# Designing a minibinder against a VanZ family protein

The target is a VanZ family protein from Neisseria.

Target sequence: MLTPTIPRNRWLLFSVLWLTAMLYQLLQESSGGTAPFPHFDKIAHFAIFFAQFWLLSKIWLNERYNIPIRSLVITAVCLAAVTETAQALFTNTRQGDWLDAIADIAGATTALWLAQKVQNAHRNI

Starting binder: DEKAEEAEEELDELEEEYDDEMISMIAFFLLIVASSSSSSSSHHHHTHDILMFAFIIFVFFFFFSTFKFVFKIEKRAKKKKEEQ

In silico complex, binder last:
Amino acid sequence: MLTPTIPRNRWLLFSVLWLTAMLYQLLQESSGGTAPFPHFDKIAHFAIFFAQFWLLSKIWLNERYNIPIRSLVITAVCLAAVTETAQALFTNTRQGDWLDAIADIAGATTALWLAQKVQNAHRNI
Amino acid sequence: DEKAEEAEEELDELEEEYDDEMISMIAFFLLIVASSSSSSSSHHHHTHDILMFAFIIFVFFFFFSTFKFVFKIEKRAKKKKEEQ
């Protein structure tokens, strides 16, 4: 079972827009530019995945539906693998750096954890 | 009954307020990105740094606003459960 029916609301639109922005940032990194501070890349990975998966969870939270946690976790792992592969193909400085994938997954799981708290709060009302 | 309806309406209003803040922030950030794309060809070094800094500020605000919202709604749900 891949995913349940995806509600069509504004949060789906925002999720798609954020995904587009994430992919754009990936291309910008491969084109060069300077980080504003050390370890910006790790913070950016966490923050991007946090925002992405919070927006995705809002799709179901907005309708008071159950969040498809299993599907979203699988998506997070797949997306992290894809972004690691893309970055490895365009930069040599990231070869063997597992911390980016950890930051991606940490961001996603933090967002899903917070979203489940909201889901549980909805059920308790 | 009246208390249950009032509590539900209060939580809906809190969530609406949060949603409005997030939509405004996302729209503002997307506007900044679009403006940077229009002018980036002539000043890409400075535009890139400003965009990255703005991105961090918006994500930081995003994170804290979300945490604050979750804390508020969880507190309200706990209070209602204790009143049962």

Every structure and every change in binding here is predicted, not measured.

## The first helix and the edge near target Ile125

Introduced into the binder together, Glu15Ala and Glu16Lys leave predicted affinity about the same. Glu15, on the first helix, forms salt bridges with the target's Lys58 and Arg64 and a hydrogen bond with its His122. Alanine gives these up, while position 16 makes no lasting contact either way. Binder Glu8 now pairs with target Arg64, which may compensate. The starting design remains our incumbent, the best so far and the basis of the next candidate.

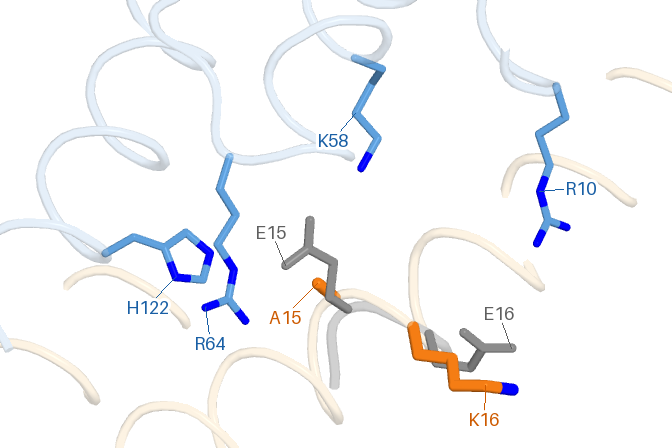
Glu15Ala and Glu16Lys, with old side chains in gray, new ones in orange, and target Arg10, Lys58, Arg64 and His122 in blue. Only one of the repeated predictions is pictured each time, with dashes for its possible hydrogen bonds; the text follows the consensus of the predictions, so the two can differ.

The next replacement is Phe29Trp, and the computed verdict is neutral for binding. Phenylalanine rests against target Trp18, whereas the larger tryptophan only grazes it. A bigger ring, then, need not mean more packing, and we keep Phe29.

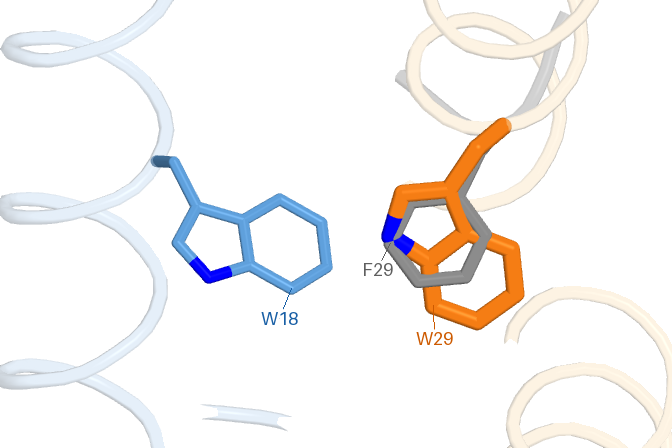
Phe29Trp beside target Trp18.

For the candidate with Leu11Ile and Glu15Asp, predicted binding persists essentially unchanged. Isoleucine lies against target Ile125, as leucine does. The shorter aspartate still reaches the target's Arg64 and His122 but loses Lys58. Neither replacement is carried forward.

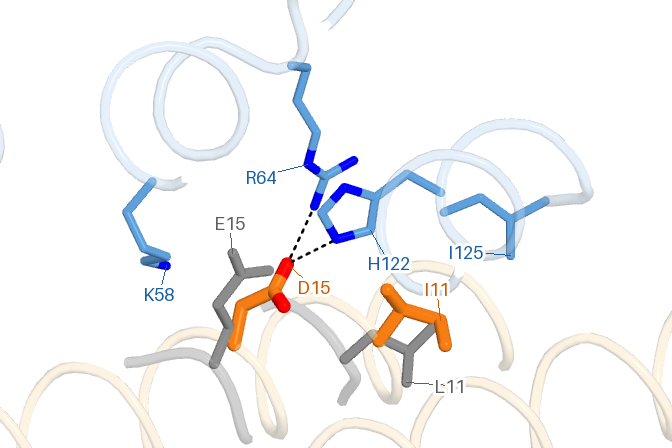
Leu11Ile and Glu15Asp with target Lys58, Arg64, His122 and Ile125.

Introduced near the end of the second helix, Lys80Tyr improves predicted affinity. The local contacts don't explain why: lysine only brushes target Ile125, and tyrosine finds no steady partner in this model. Elsewhere, binder Glu8 and Leu11 pick up target His122, and binder Phe55 meets target Phe40, so the benefit may be indirect. This candidate becomes the incumbent.

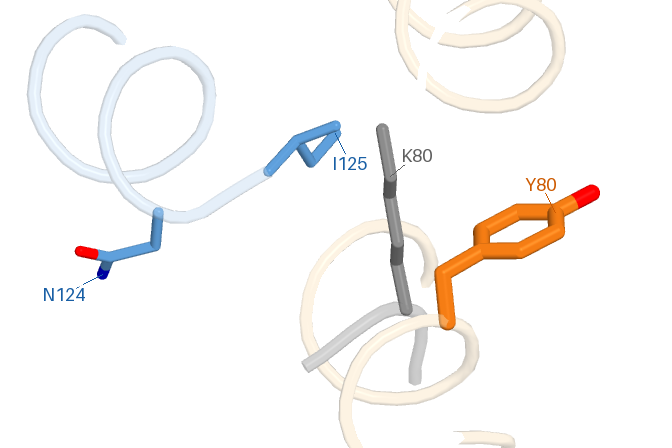
Lys80Tyr near target Asn124 and Ile125.

## The aromatic face around target Phe50, Trp54 and Phe14

Now take Ile56Val with Phe62Val, both on the second helix, where the modelled verdict is neutral. Phe62 lies across the target's Phe50, Ala51 and Trp54, and valine retains only Phe50. At 56, packing against target Phe37 and Phe40 dwindles to a light touch on Phe40. The thinner contacts carry no evident penalty, but the incumbent stays.

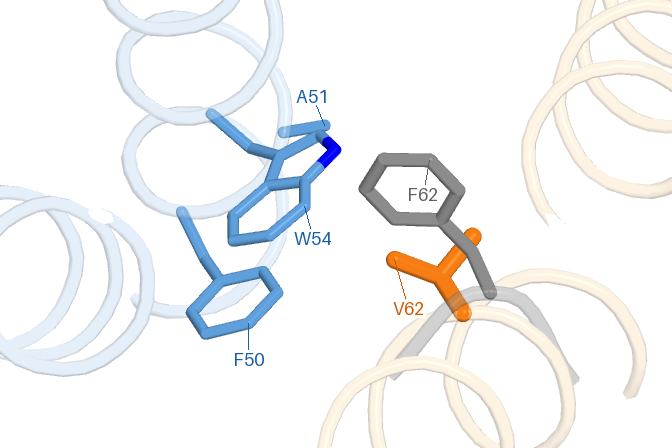
Phe62Val facing target Phe50, Ala51 and Trp54.

For the Phe62Leu candidate, binding is expected to remain much as it is. Leucine holds on to the target's Phe50 and Ala51 and lets go of Trp54. We can infer that an aromatic ring is dispensable here, though there is no gain to keep.

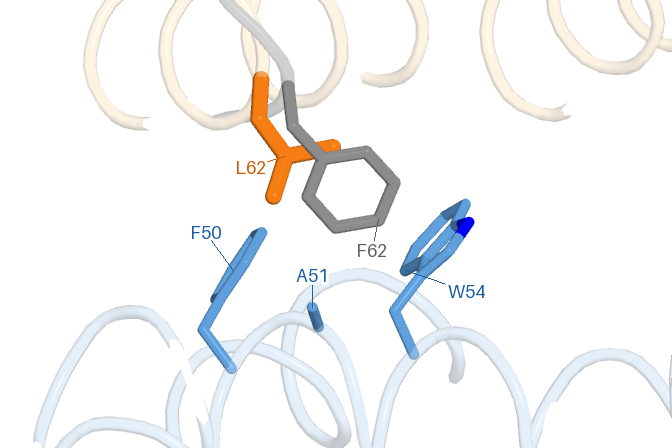
Phe62Leu with target Phe50, Ala51 and Trp54.

Built into the binder together, His48Lys and Phe62Trp conserve predicted affinity. Position 48 merely trades a glancing contact with target Thr34 for one with Gln28. Tryptophan keeps target Ala51 but exchanges Phe50 and Trp54 for Trp18 and Leu55. So position 62 seems to accept hydrophobic side chains of quite different sizes. Neither replacement is adopted.

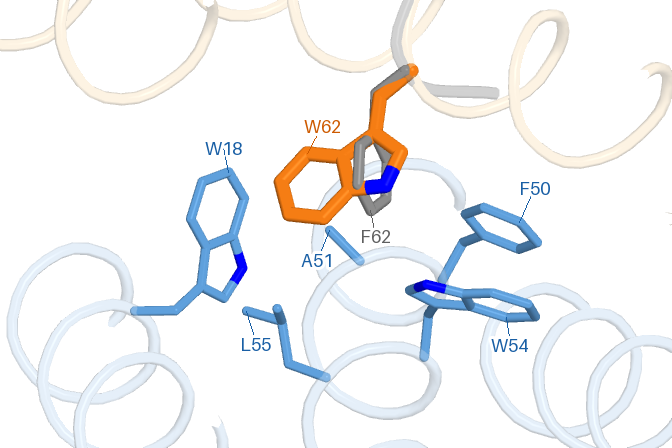
Phe62Trp among target Trp18, Phe50, Ala51, Trp54 and Leu55.

Back on the first helix, the change is Ile23Trp, and the prediction is neutral. Isoleucine sits against the target's Arg10, Trp11 and Phe14; tryptophan, for all its bulk, drops Trp11. Gains and losses of packing elsewhere may cancel out, and Ile23 stays.

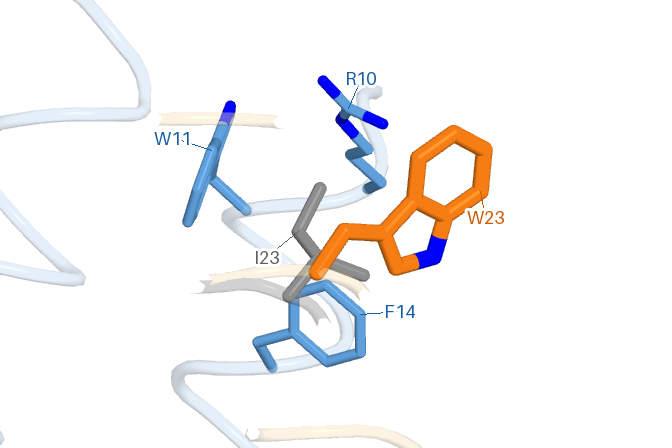
Ile23Trp next to target Arg10, Trp11 and Phe14.

## Target Arg64 and the C-terminal helix

For the Glu8Lys candidate, modelled binding holds about level. Glutamate hydrogen-bonds to target His122, while lysine leans on target Ile125 instead. That hydrogen bond appears expendable, and the incumbent is unchanged.

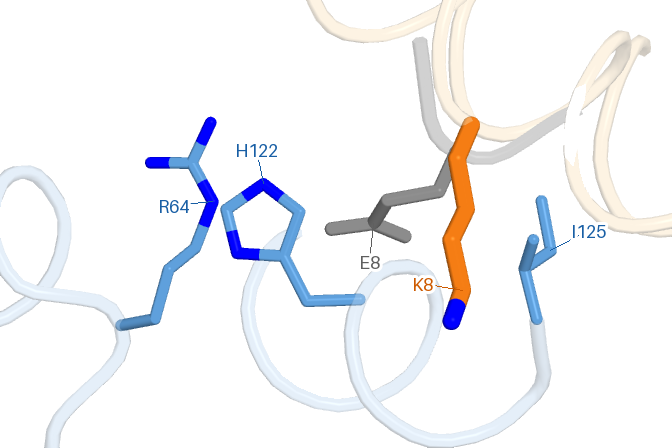
Glu8Lys near target Arg64, His122 and Ile125.

Placed one turn along the helix, Leu11Gln gives a higher predicted affinity. Like leucine, glutamine packs against the target's His122 and Ile125, but its amide adds hydrogen bonds to target Arg64 and the backbone of Ala121. This partly polar site plausibly rewards a side chain that can do both. The gain comes even though binder Glu15 loses its salt bridges, and Gln11 joins Tyr80 in the incumbent.

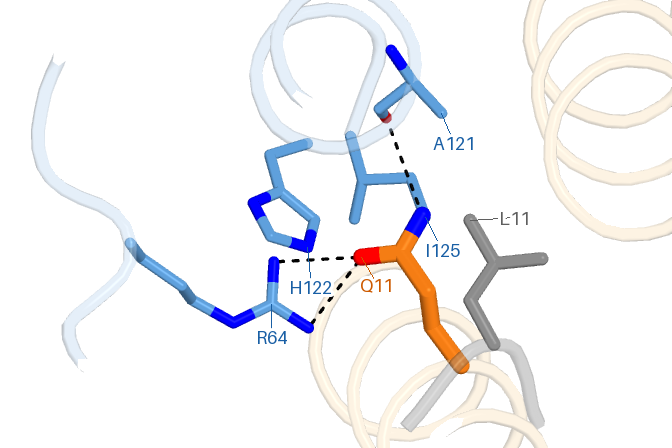
Leu11Gln with target Arg64, Ala121, His122 and Ile125.

On the second helix we have Phe67Met, with a computed verdict of neutral. The ring spans the target's Phe50, Trp113 and Leu114, whereas methionine meets only Leu114. A flexible hydrophobic chain apparently suffices, but we continue with Phe67.

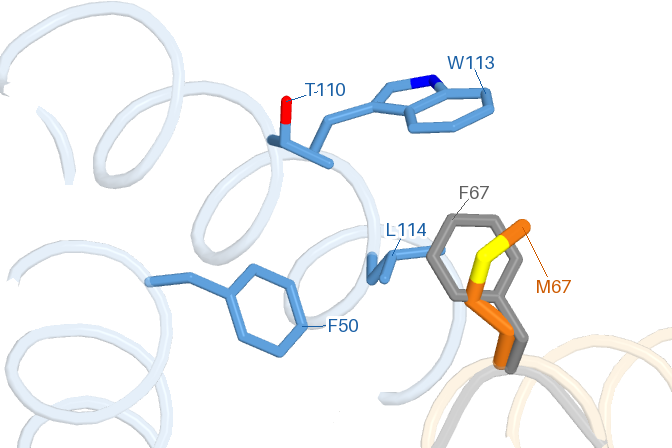
Phe67Met with target Phe50, Thr110, Trp113 and Leu114.

## The surface between target Phe14 and Leu55

For the candidate carrying Ile26Phe and Thr47Ala, binding is predicted to improve. Ile26 contacts only target Leu55; phenylalanine also reaches Phe14, Trp18 and Ala51, bridging neighboring target helices. Nearby, binder Ala27 settles against target Phe14, and binder Asp20 pairs with target Arg10. Position 47 has no stable contact before or after. The ring's cover of this hydrophobic patch is a plausible cause, but neither replacement is tested alone, so the credit belongs to the pair. Both enter the incumbent.

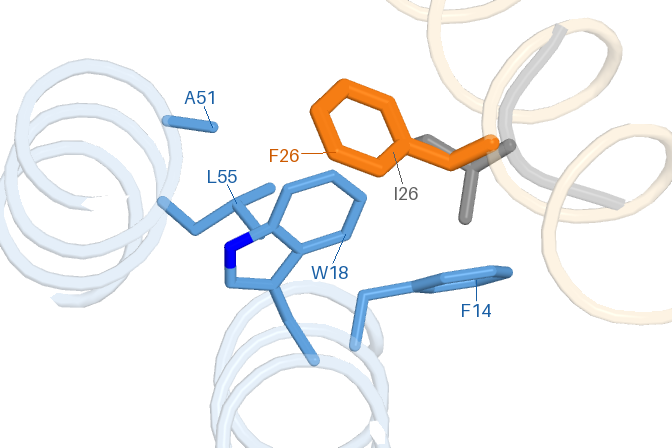
Ile26Phe among target Phe14, Trp18, Ala51 and Leu55.

## The stretch from target Phe37 to Phe50

Introduced together, Glu8Arg and Ile56Met compromise predicted affinity. Methionine keeps isoleucine's contact with target Phe40 and adds Phe37. Glu8 only skims target Arg64, but arginine presses against it, positive charge beside positive charge. Repulsion may outweigh the extra packing, and it would fit the tolerated lysine, which lies against target Ile125 instead. The salt bridges from binder Glu15 to target Lys58 and binder Asp20 to target Arg10 also vanish, so we cannot isolate a cause. The incumbent stands.

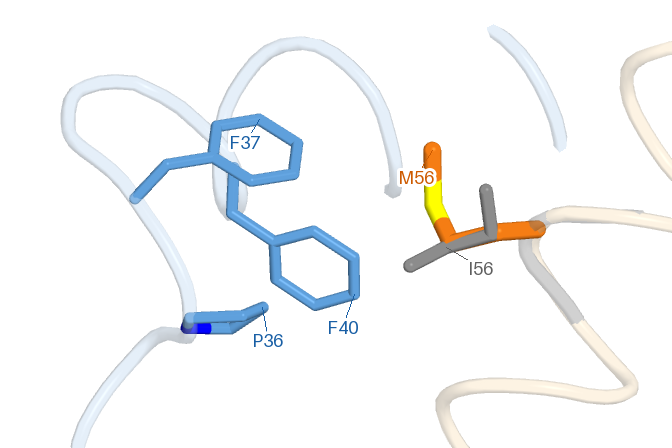
Ile56Met beside target Pro36, Phe37 and Phe40.

Next comes Phe55Gln, and the predicted verdict is destabilizing for binding. Phenylalanine covers the target's Phe40, Ala44 and Ile48; glutamine leaves them and just brushes target Gln25. Compare position 11, where an amide finds hydrogen-bond partners. This nonpolar patch presumably offers it little, and we keep Phe55.

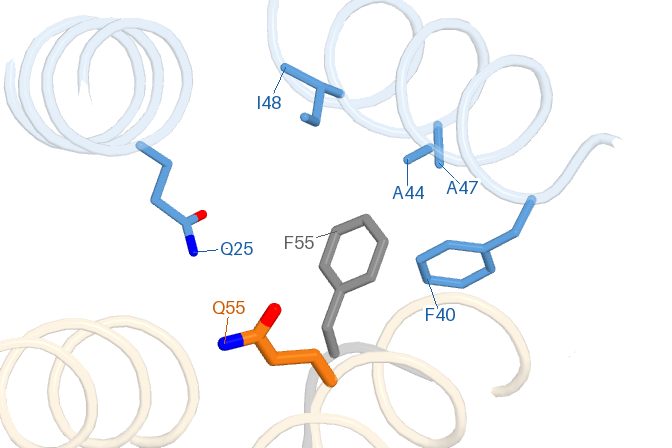
Phe55Gln with target Gln25, Phe40, Ala44, Ala47 and Ile48.

For the candidate with Asp19Glu and Ile56Asp, predicted binding deteriorates sharply. Position 19 stays against target Trp11 but switches its salt bridge from target Lys58 to Arg10, which binder Asp20 loses. Position 56 still meets target Phe40, now with a carboxylate in place of a hydrocarbon. Shielding a charge from water against a nonpolar ring is generally costly, so Asp56 is a reasonable suspect, although Glu19 may contribute. Both are set aside.

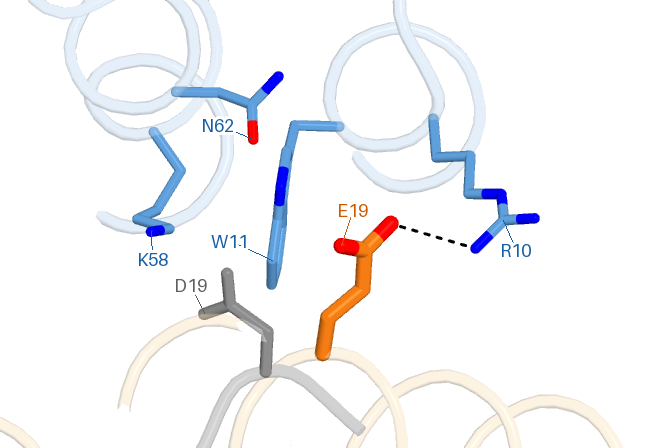
Asp19Glu with target Arg10, Trp11, Lys58 and Asn62.

Put into the incumbent, Phe63Ile lowers computed affinity. Isoleucine keeps the target's Phe46 and Phe50 but misses Ala47, which the ring reaches. Hydrophobicity alone seems insufficient here, with reach or shape mattering too, so Phe63 remains.

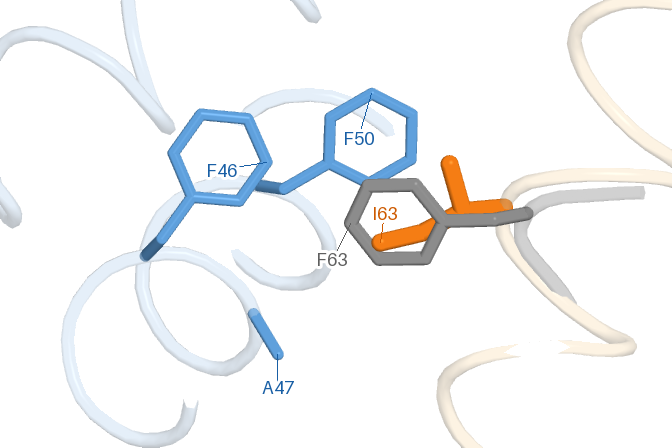
Phe63Ile facing target Phe46, Ala47 and Phe50.

The changes now are Leu30Val and Phe55Ile, and the modelled verdict is destabilizing. Leu30 rests on the target's Phe14 and Leu17, and Phe55 on its Phe40, Ala44 and Ile48. Neither smaller side chain keeps a steady contact. Both probably fall short of the surface, though we cannot apportion the loss, and neither is kept.

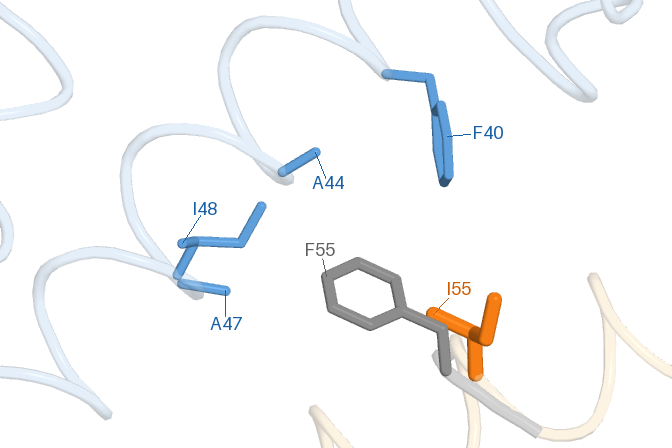
Phe55Ile with target Phe40, Ala44, Ala47 and Ile48.

For the Val59Thr candidate, binding is expected to weaken. Both side chains touch target Ala47 and are similar in shape, but threonine substitutes a hydroxyl for a methyl, which likely suits this nonpolar spot poorly. The salt bridges of binder Glu15 and Asp20 also go, as they do in several unrelated candidates, so that loss is not specific to this site. Val59 stays.

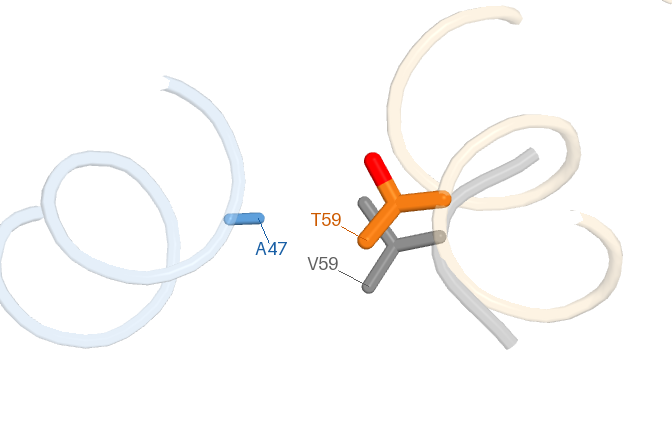
Val59Thr next to target Ala47.

## Around target Arg64 and Trp54

Introduced as a pair, Gln11Arg and Phe69Thr severely compromise predicted affinity. Arginine keeps target His122 but forfeits glutamine's hydrogen bonds and its packing against target Ile125, while bringing a positive charge close to target Arg64. Threonine, meanwhile, loses the contact that Phe69 makes with target Trp54. Either replacement, or both, could account for the drop, and the incumbent holds.

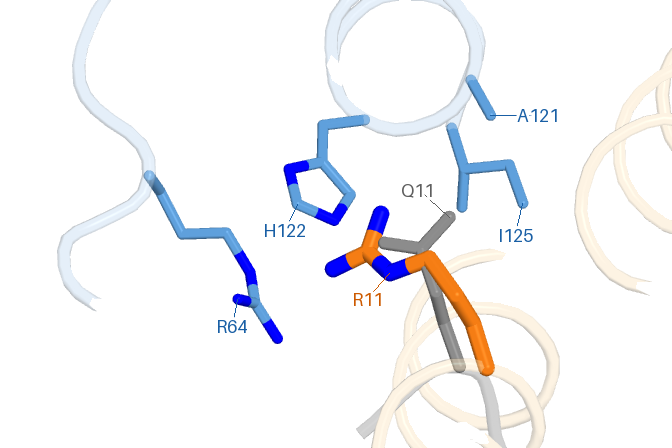
Gln11Arg with target Arg64, Ala121, His122 and Ile125.

## The interface as a whole

The best design carries Leu11Gln, Ile26Phe, Thr47Ala and Lys80Tyr, and it is predicted to bind far better than the start.

Final binder: DEKAEEAEEEQDELEEEYDDEMISMFAFFLLIVASSSSSSSSHHHHAHDILMFAFIIFVFFFFFSTFKFVFKIEKRAKKYKEEQ

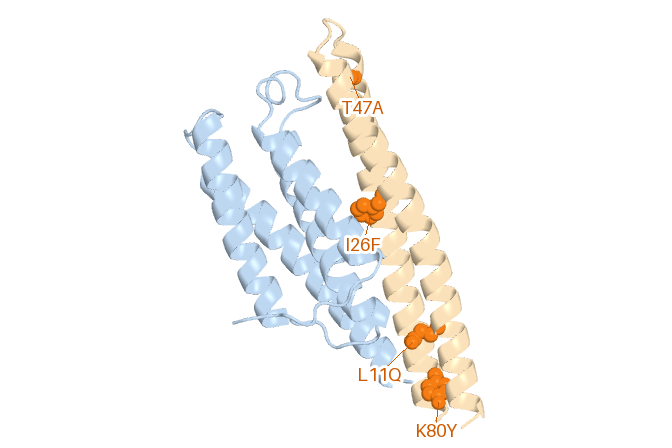
The final complex, with the target in pale blue, the binder in pale orange, and side chains that differ from the start as orange spheres.

So what does this target want? The predictions favor a broad hydrophobic face. On the binder's second helix, that means large rings at 55 and 63 and a nonpolar valine at 59, covering the target from Phe40 to Phe50. Position 56 probably needs to stay nonpolar too, while 62 and 67 tolerate other hydrophobic side chains. On evidence from paired replacements, the predictions also favor binder Phe26 between target Phe14 and Leu55, binder Leu30 against target Leu17, and binder Phe69 against target Trp54.

At the edge, they favor a glutamine at binder position 11 that both packs and hydrogen-bonds, and, for less clear reasons, a tyrosine at 80, which lies against target Ile125 in the final model. The salt bridges of binder Glu15 look negotiable. What the predictions suggest avoiding is an arginine close to target Arg64, polar or charged groups on the hydrophobic face, and smaller side chains at binder positions 55 and 63.